Reading an antibody interface with a phage tail assembly protein

The target is a phage tail assembly protein from an unclassified Crossiella, or possibly one domain of it. Its binding site combines a helical surface with a loop near the C-terminus.

The target sequence is: MTSFTLADLHAEMERQFGDFTYTTEAGPVRLRAVLRLPEADRSKVEQLLSSLDGSTTRTTNDTMAVMRHVLCLCADQPDRLFTELDAQPEAAALVLVLFQRWAEHTQPGEASRSAS

The starting binder is an antibody Fv: VH: EVQLQQSGPELVQPGASVKISCKTSGYTSSLNFYHWVKQSHGKSLEWIGGIMLLLRYASYKQSFKDKATLTVDKSSSTAYMELNSLTSEDSAVYYCATNRLLYWGQGTLVTVSA VL: DILLTQSPAILSVSPGERVSFSCRASQSVGNDLHWFQQRINGSPRLLIEYASRLISGIPSRFSGSGSGTDFTLTINSVESEDIADYYCQQSYLLPKTFGSGTKLEIK

In silico complex, binder last:
């Protein structure tokens, strides 16, 4: 019987929980899936996302602040990311677009092994 | 296992509106999207738009921006698409899909009669 | 909008044959290209995600390859249940777009 190793667990994690890569002029920024974050960061992200529940009144600025904070926690290079985005006059719209692409891309899939 | 159940077929007159529902059973995430897709008889698939459950923010293909309105009800896990000012060109099967288009509803036939 | 061109429009093959479906994008979509099957009167069914990742539950005779602008879906040994329309779809840029489809017929 073959046992699983830590390396096997990592390979399976990579298949199930893909990261989203955004490329800046200064290089790539990897936006991690929530489950791949350290526990403290994951808990904070979950708290921030809960605060956007439609059961209470939210301002546009409150929503933008939450989205920026979540992206900051998920990014491996947050300074690189926001240096590029905040240089744009449309920074708020770009943050919204990036947040939505990150959210959809990093949801767990049911893909099997890659086809060769 | 996620399943999407759409509301039944609609036979409507030109100029009317129709609201199609898409109820999710099984696991859902607040970060997930509901997408809507049009398929006219014998034609390819056309993405209409998508709405993120958490933000309730909808994005639309430009040609549908004045035709379709996407909403969601988190408490009932139901997405809605309203089509307004219907013409014969709007006759089609309409699908909802979620989880990066992995799960699809059964489709809702909309027929706009003269 | 990113145009996806599928060729040929119709593939007619015998059971057991290998068949390939072509999809060409009007600009690079990286690996954000996906393949769907739609049987008559059925909903679309995702087969391949991100160019080459086979969806759980899809038979291993299906495979995908390519990146950038040129993509291929392959059925290693066609079975009668594979009679369907096949679509490529990109999610690299909004709006999401589908190819015009390729109809697979079994002789």
């Amino acid at each position: 019987m073959t046992s699983f190793t830590l390396a096997d667990l990592h390979a399976e994690m990579e298949r199930q929980f893909g990261d989203f890569t955004y490329t800046t002029e200064a290089g790539p920024v990897r936006l991690r899936a929530v489950l791949r974050l350290p526990e403290a960061d994951r808990s904070k992200v979950e708290q921030l996302l809960s605060s956007l529940d439609g059961s209470t009144t939210r301002t546009t600025n409150d929503t933008m602040a939450v989205m920026r904070h979540v992206l900051c926690l998920c990014a491996d290079q947050p300074d690189r990311l926001f240096t590029e985005l905040d240089a744009q006059p449309e920074a708020a719209a770009l943050v919204l677009v990036l947040f939505q692409r990150w959210a959809e891309h990093t949801q767990p899939g049911e893909a099997s092994r890659s086809a060769s | 296992e996620v399943q999407l159940q759409q509301s039944g077929p609609e036979l409507v007159q030109p100029g009317a509106s129709v609201k199609i529902s898409c109820k999710t059973s099984g696991y859902t995430s607040s970060l997930n999207f509901y997408h809507w897709v049009k398929q006219s008889h014998g034609k390819s698939l056309e993405w209409i738009g998508g709405i993120m459950l958490l933000l309730r923010y909808a994005s639309y293909k430009q040609s549908f921006k004045d035709k379709a309105t996407l909403t969601v009800d988190k408490s009932s896990s139901t997405a809605y698409m309203e089509l307004n000012s219907l013409t014969s060109e709007d006759s089609a099967v309409y699908y909802c899909a979620t989880n990066r288009l992995l799960y699809w509803g059964q489709g809702t036939l909309v027929t706009v009669s003269a | 909008d990113i145009l996806l061109t599928q060729s040929p429009a119709i593939l007619s093959v015998s059971p057991g044959e290998r068949v390939s479906f072509s999809c060409r994008a009007s600009q690079s979509v990286g690996n954000d290209l996906h393949w769907f099957q739609q049987r008559i009167n059925g909903s679309p069914r995702l087969l391949i995600e991100y160019a080459s990742r086979l969806i759980s539950g899809i038979p291993s005779r299906f495979s995908g390859s390519g990146s950038g602008t040129d993509f291929t879906l392959t059925i290693n040994s066609v079975e009668s249940e594979d009679i369907a329309d096949y679509y490529c779809q990109q999610s690299y840029l909004l709006p999401k777009t589908f190819g015009s489809g390729t109809k697979l017929e079994i002789k």

All structures here are predicted, and every effect on binding is computed from them rather than measured. Binder residues are marked VH or VL, and residues without a chain label belong to the target. Numbering runs sequentially along each chain, following no antibody scheme. Each variant is built on the reference, the best design so far, and compared with it.

What happens to predicted binding if we go with VH F33N + VL L54M? It gets weaker, so the starting design remains the reference. In CDR-H1, VH Phe33 rests against the target's Gln100 and Glu104. Asparagine keeps touching Glu104 and adds a hydrogen bond to it, but gives up Gln100. In CDR-L2, VL Leu54 makes backbone hydrogen bonds to Ser112, whereas methionine has no lasting contact. Either loss could matter, and the pairing leaves their shares unknown.

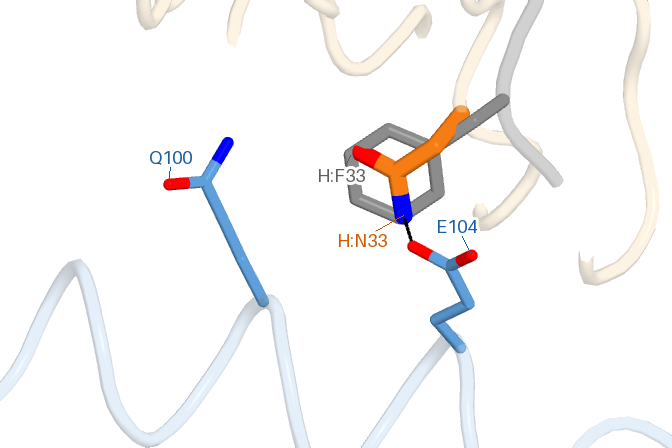
VH F33N beside Gln100 and Glu104, with the old side chain in gray, the new one in orange and target residues in blue. Here and below, any dashes link polar atoms that lie close in one sampled model; a bond that most other predictions lack is treated as absent in the text.

Is the binder with VH N99R + VL D32E predicted to be weaker or stronger? Stronger, and both mutations enter the reference. VH Asn99 in CDR-H3 only grazes Gln107 and Pro108, while arginine hydrogen bonds to the Pro108 backbone. In CDR-L1, glutamate preserves the salt bridge that VL Asp32 makes with Arg101. Longer side chains may reach their partners more comfortably, but neither mutation can be credited alone.

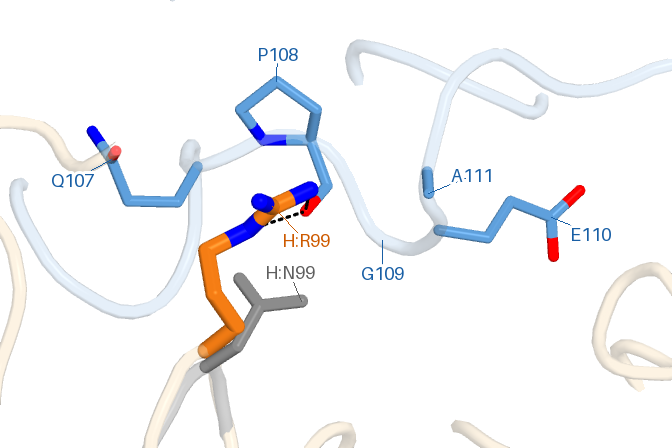
VH N99R with the target loop from Gln107 to Ala111.

Can you tell whether VL S91V compromises binding? Yes, predicted binding suffers, and the mutation is dropped. VL Ser91 in CDR-L3 makes a backbone hydrogen bond to Arg101, which valine merely brushes. VH Arg100 also stops packing against His105. Valine has the same backbone groups as serine, so its branched side chain may be disturbing the local fit.

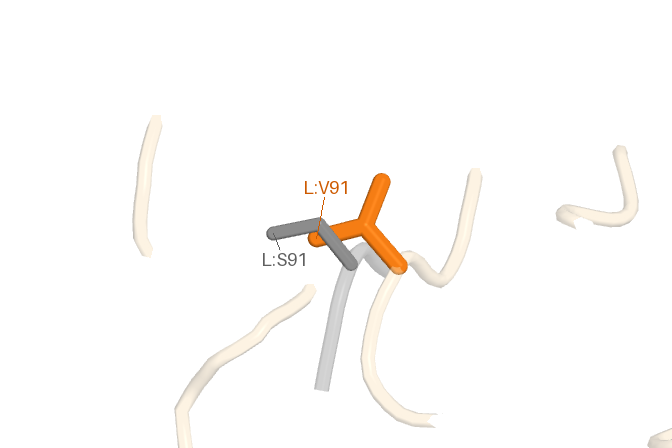
VL S91V, with no target residue near enough to be drawn.

Does VH M52N confer improved recognition of the target? No, modelled recognition worsens, and the reference stands. VH Met52 in CDR-H2 lies against Phe99. Asparagine loses that contact and hardly reaches Gln100. A short polar amide is probably a poor partner for an aromatic patch.

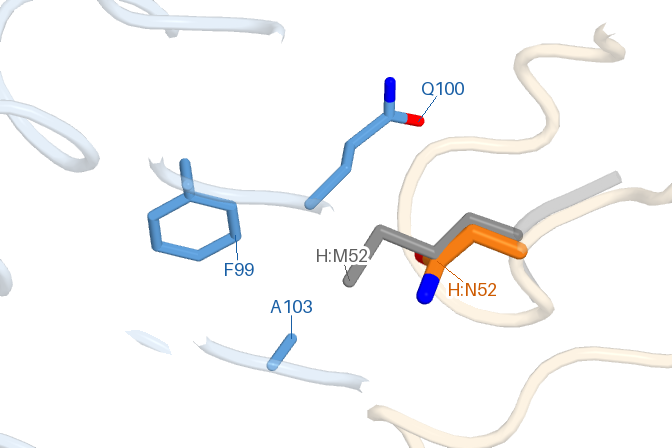
VH M52N facing Phe99, Gln100 and Ala103 of the target.

If we make VH R100Q, do we lose affinity? Yes, predicted affinity falls sharply, so arginine stays. From CDR-H3, VH Arg100 hydrogen bonds to the backbone of Glu104, His105 and Gln107 and presses against Glu104 and His105. Here a target helix gives way to a loop, an arrangement that typically exposes carbonyl oxygens well suited to arginine's positively charged tip. The glutamine variant cannot be placed reliably on the target, so its contacts are unknown.

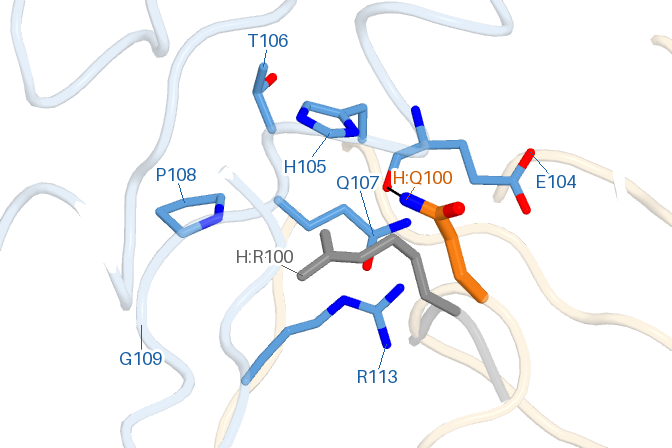
VH R100Q with target residues Glu104 through Gly109 and Arg113.

What does VH Y57L do to predicted binding? It improves it, and this variant becomes the reference. VH Tyr57 in CDR-H2 touches Leu96 and Gln100, while leucine keeps only Leu96. No added contact explains the gain. One possibility is that an aliphatic side chain fits beside Leu96 more easily than a rigid ring.

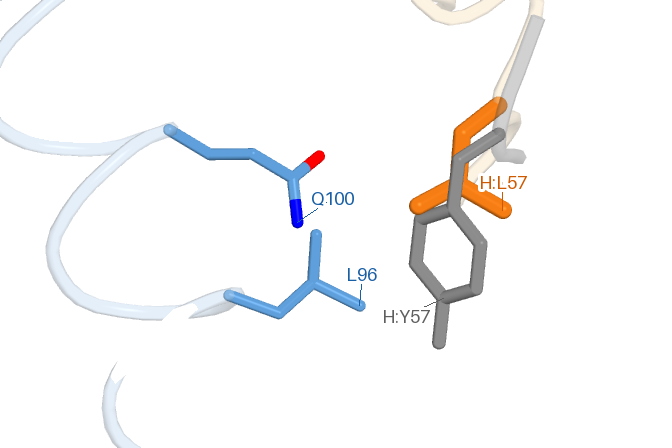
VH Y57L next to the target's Leu96 and Gln100.

Should we expect weaker or stronger binding with VH R100N? Much weaker, by prediction, and the variant is set aside. Asparagine still touches Glu104, but it loses the packing on His105 and all of arginine's hydrogen bonds to the target backbone. Although an amide can donate hydrogen bonds, this one probably lacks the reach and charge the site calls for.

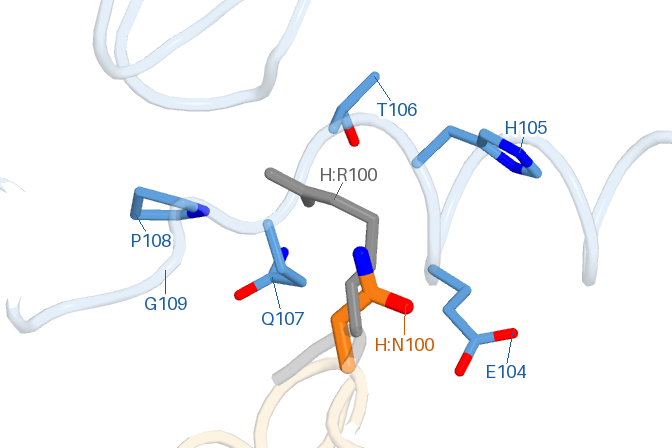
VH R100N along the target stretch from Glu104 to Gly109.

Would you say VH F33L compromises binding? Yes, predicted binding is badly compromised, and phenylalanine is retained. Leucine holds on to Glu104 but loses Gln100. Nearby, VH Leu54 parts from Asp53 and Phe99, and VH Arg100 loses its hydrogen bond to the His105 backbone. Fresh contacts from VH Leu31 and VH Met52 do not compensate. Being hydrophobic seems insufficient here, and the broad ring may help seat its neighbours.

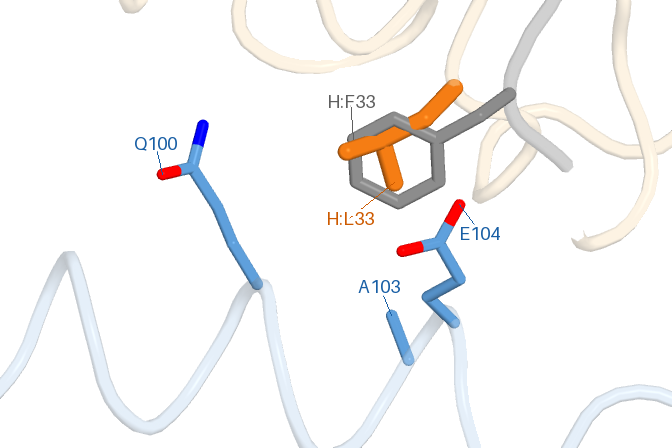
VH F33L with Gln100, Ala103 and Glu104 of the target.

Does VH L57R improve recognition of the target? No, predicted recognition is about the same, and leucine stays. Arginine also lies against Leu96, presumably through its aliphatic stem, which fits the idea that this position accepts different nonaromatic chains. Contacts change elsewhere, including a hydrogen bond gained between VH Ser29 and Gln107, with no clear net effect.

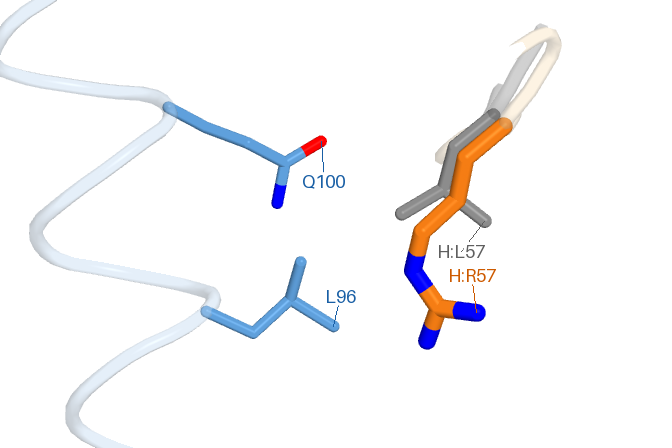
VH L57R near target residues Leu96 and Gln100.

If we make VH N32D, does affinity fall? No, computed affinity is roughly kept, and the reference is unchanged. Both asparagine and aspartate at this CDR-H1 position only skim Gln107. With so little contact, the added negative charge apparently has little to act on.

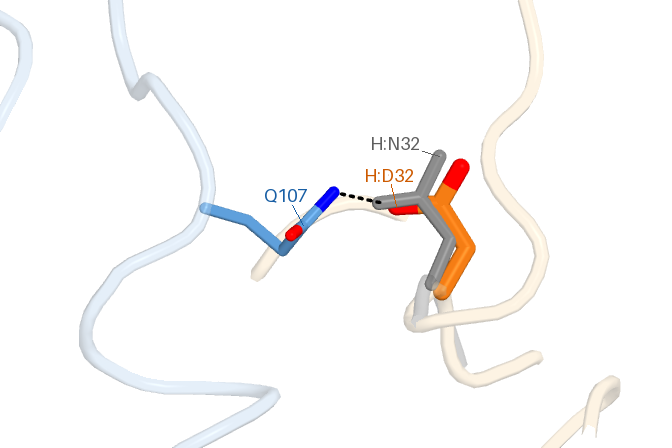
VH N32D beside the target's Gln107.

What happens if we go with VH R99T? Very little happens to predicted binding, and arginine remains in the reference. Threonine gives up the hydrogen bond and packing at Pro108, leaving faint contact with Gln107, Pro108 and Gly109. The binder shifts on the target, gaining hydrogen bonds from VH Ser29 to Gln107 and from VL Ser56 to Glu110, which may offset the loss. This cautions against attributing the earlier paired gain to VH Arg99 alone.

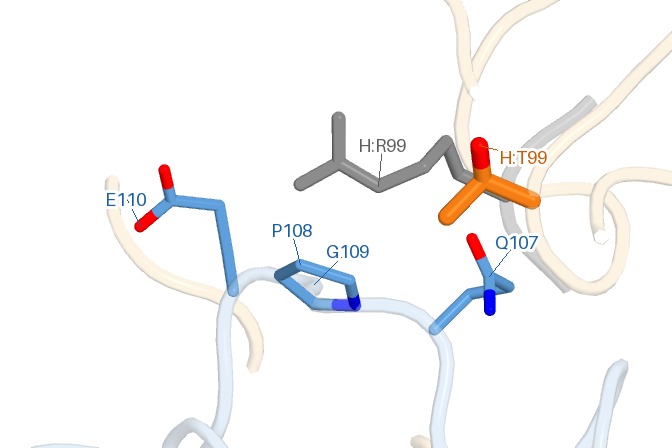
VH R99T with the target loop from Gln107 to Glu110.

Weaker or stronger: the binder with VH R100I? Far weaker in the prediction, so the reference holds. Isoleucine preserves the packing against both Glu104 and His105, but its side chain cannot form hydrogen bonds. That suggests arginine's value lies mainly in its polar grip on the target backbone.

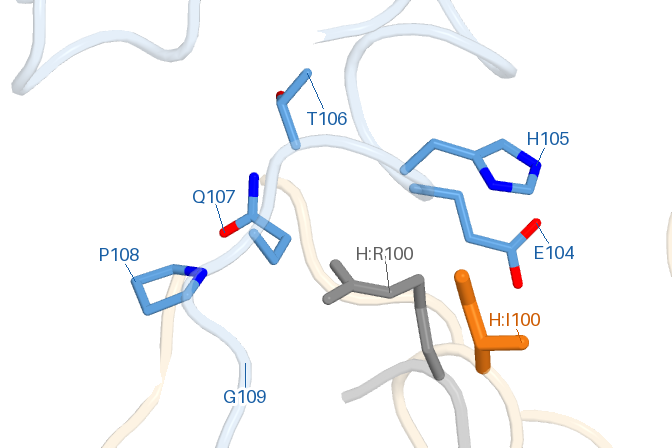
VH R100I alongside target residues Glu104 through Gly109.

Can you tell if VL S91D compromises binding? Yes, modelled binding weakens, and serine is kept. In this comparison both side chains make only glancing contact with Arg101 and His105, so the contacts do not explain the drop. Aspartate forms no salt bridge with Arg101. Together with valine, it hints that this position prefers a small, neutral residue.

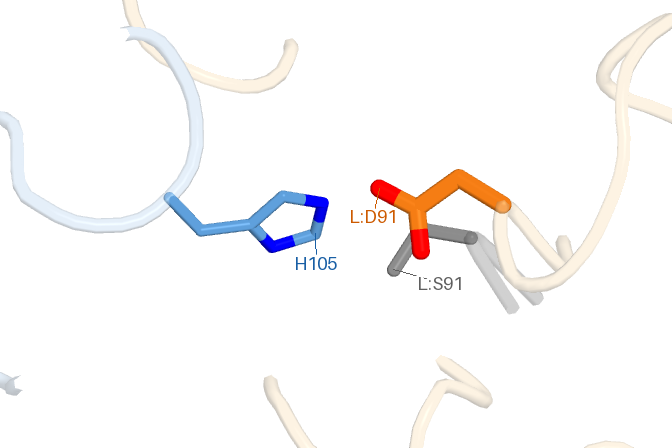
VL S91D near His105 of the target.

Does VL Y50F give better recognition of the target? No, computed recognition is essentially unaffected, and tyrosine stays. Removing the hydroxyl from this CDR-L2 residue removes its hydrogen bond to His105, while the ring still leans on that histidine. The hydroxyl may be dispensable, or hydrogen bonds gained elsewhere with Glu110 and Ser112 may make up for it.

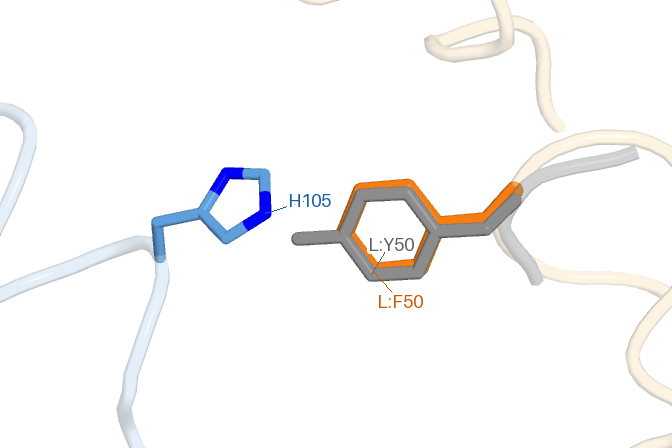
VL Y50F against the target's His105.

If we make VH M52F, do we lose affinity? No, we gain predicted affinity, and the mutation joins the reference. Where methionine meets only Phe99, phenylalanine covers Phe99, Gln100 and Ala103. Elsewhere, VH Leu55 loses its contact with Phe99 and VH Ser29 gains a hydrogen bond to Gln107. The order of asparagine, then methionine, then phenylalanine suggests that this helix face rewards a broad hydrophobic surface.

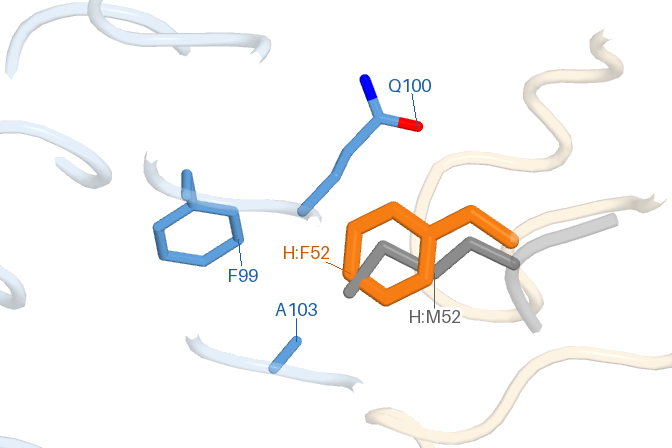
VH M52F with target residues Phe99, Gln100 and Ala103.

What becomes of predicted binding with VH S30I? It is roughly unchanged, so the mutation is not carried forward. VH Ser30 in CDR-H1 scarcely meets Asp53, whereas isoleucine settles against Leu49 and Asp53. Added contact need not mean added benefit: covering a charged group with a nonpolar one may cancel what is gained at Leu49.

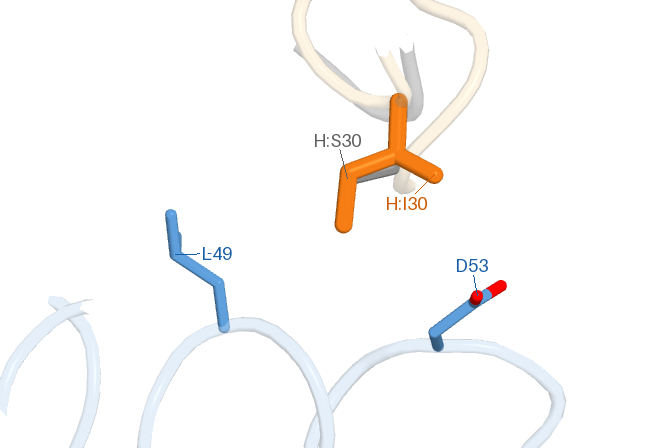
VH S30I beside Leu49 and Asp53 of the target.

Is binding weaker or stronger with VH F52M + VL L54S? Weaker, by prediction, and neither mutation is kept. Methionine retains Phe99 but surrenders Gln100 and Ala103, while VH Leu55 returns to Phe99. At VL position 54, leucine and serine alike only graze Glu110. Losing the ring is the likelier cause, since VH M52F helps on its own, though the VL mutation may contribute.

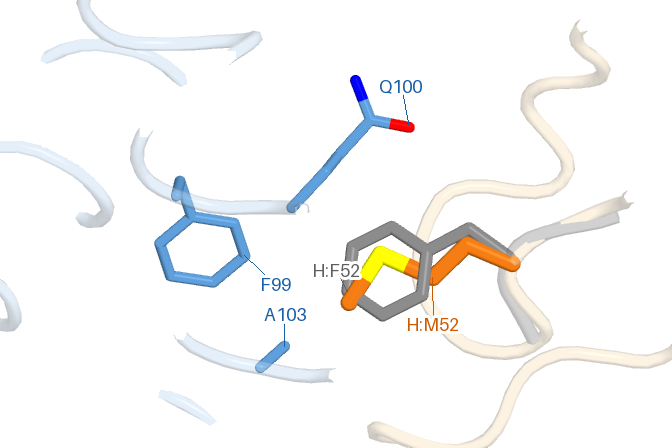
VH F52M opposite the target's Phe99, Gln100 and Ala103.

The best design overall carries VH M52F + VH Y57L + VH N99R + VL D32E. It is predicted to bind far better than the starting design, and its interface is modelled with confidence.

Its sequence is: VH: EVQLQQSGPELVQPGASVKISCKTSGYTSSLNFYHWVKQSHGKSLEWIGGIFLLLRLASYKQSFKDKATLTVDKSSSTAYMELNSLTSEDSAVYYCATRRLLYWGQGTLVTVSA VL: DILLTQSPAILSVSPGERVSFSCRASQSVGNELHWFQQRINGSPRLLIEYASRLISGIPSRFSGSGSGTDFTLTINSVESEDIADYYCQQSYLLPKTFGSGTKLEIK

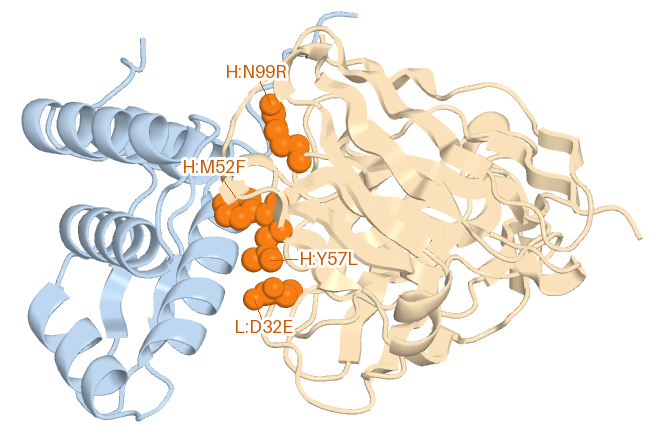
The whole final complex, with the target in pale blue, the binder in pale orange and side chains that differ from the start as orange spheres.

Above all, the predictions favor arginine at VH position 100, hydrogen bonding to the backbone of Glu104, His105 and Gln107, and phenylalanine at VH position 33, lying across Gln100 and Glu104. Along the same helix they favor phenylalanine at VH position 52 over Phe99, Gln100 and Ala103, and a nonaromatic chain at VH position 57 against Leu96, where leucine and arginine serve about equally.

Around that core, the best model pairs VL Glu32 with Arg101, VL Lys96 and VH His35 with Glu104, and the framework residue VH Lys74 with Asp53, while VH Leu31 and VH Leu54 cover hydrophobic patches. The separate contributions of these residues are untested. VH positions 30, 32 and 99 and VL position 50 each tolerate the single substitution tried.

The predictions argue against amides or isoleucine at VH position 100, against giving up the ring at VH position 33, against a short polar residue at VH position 52, and against replacing the small VL Ser91 with valine or aspartate. What they favor is a binder that lays aromatic rings along the target helix and holds the end of that helix with an arginine.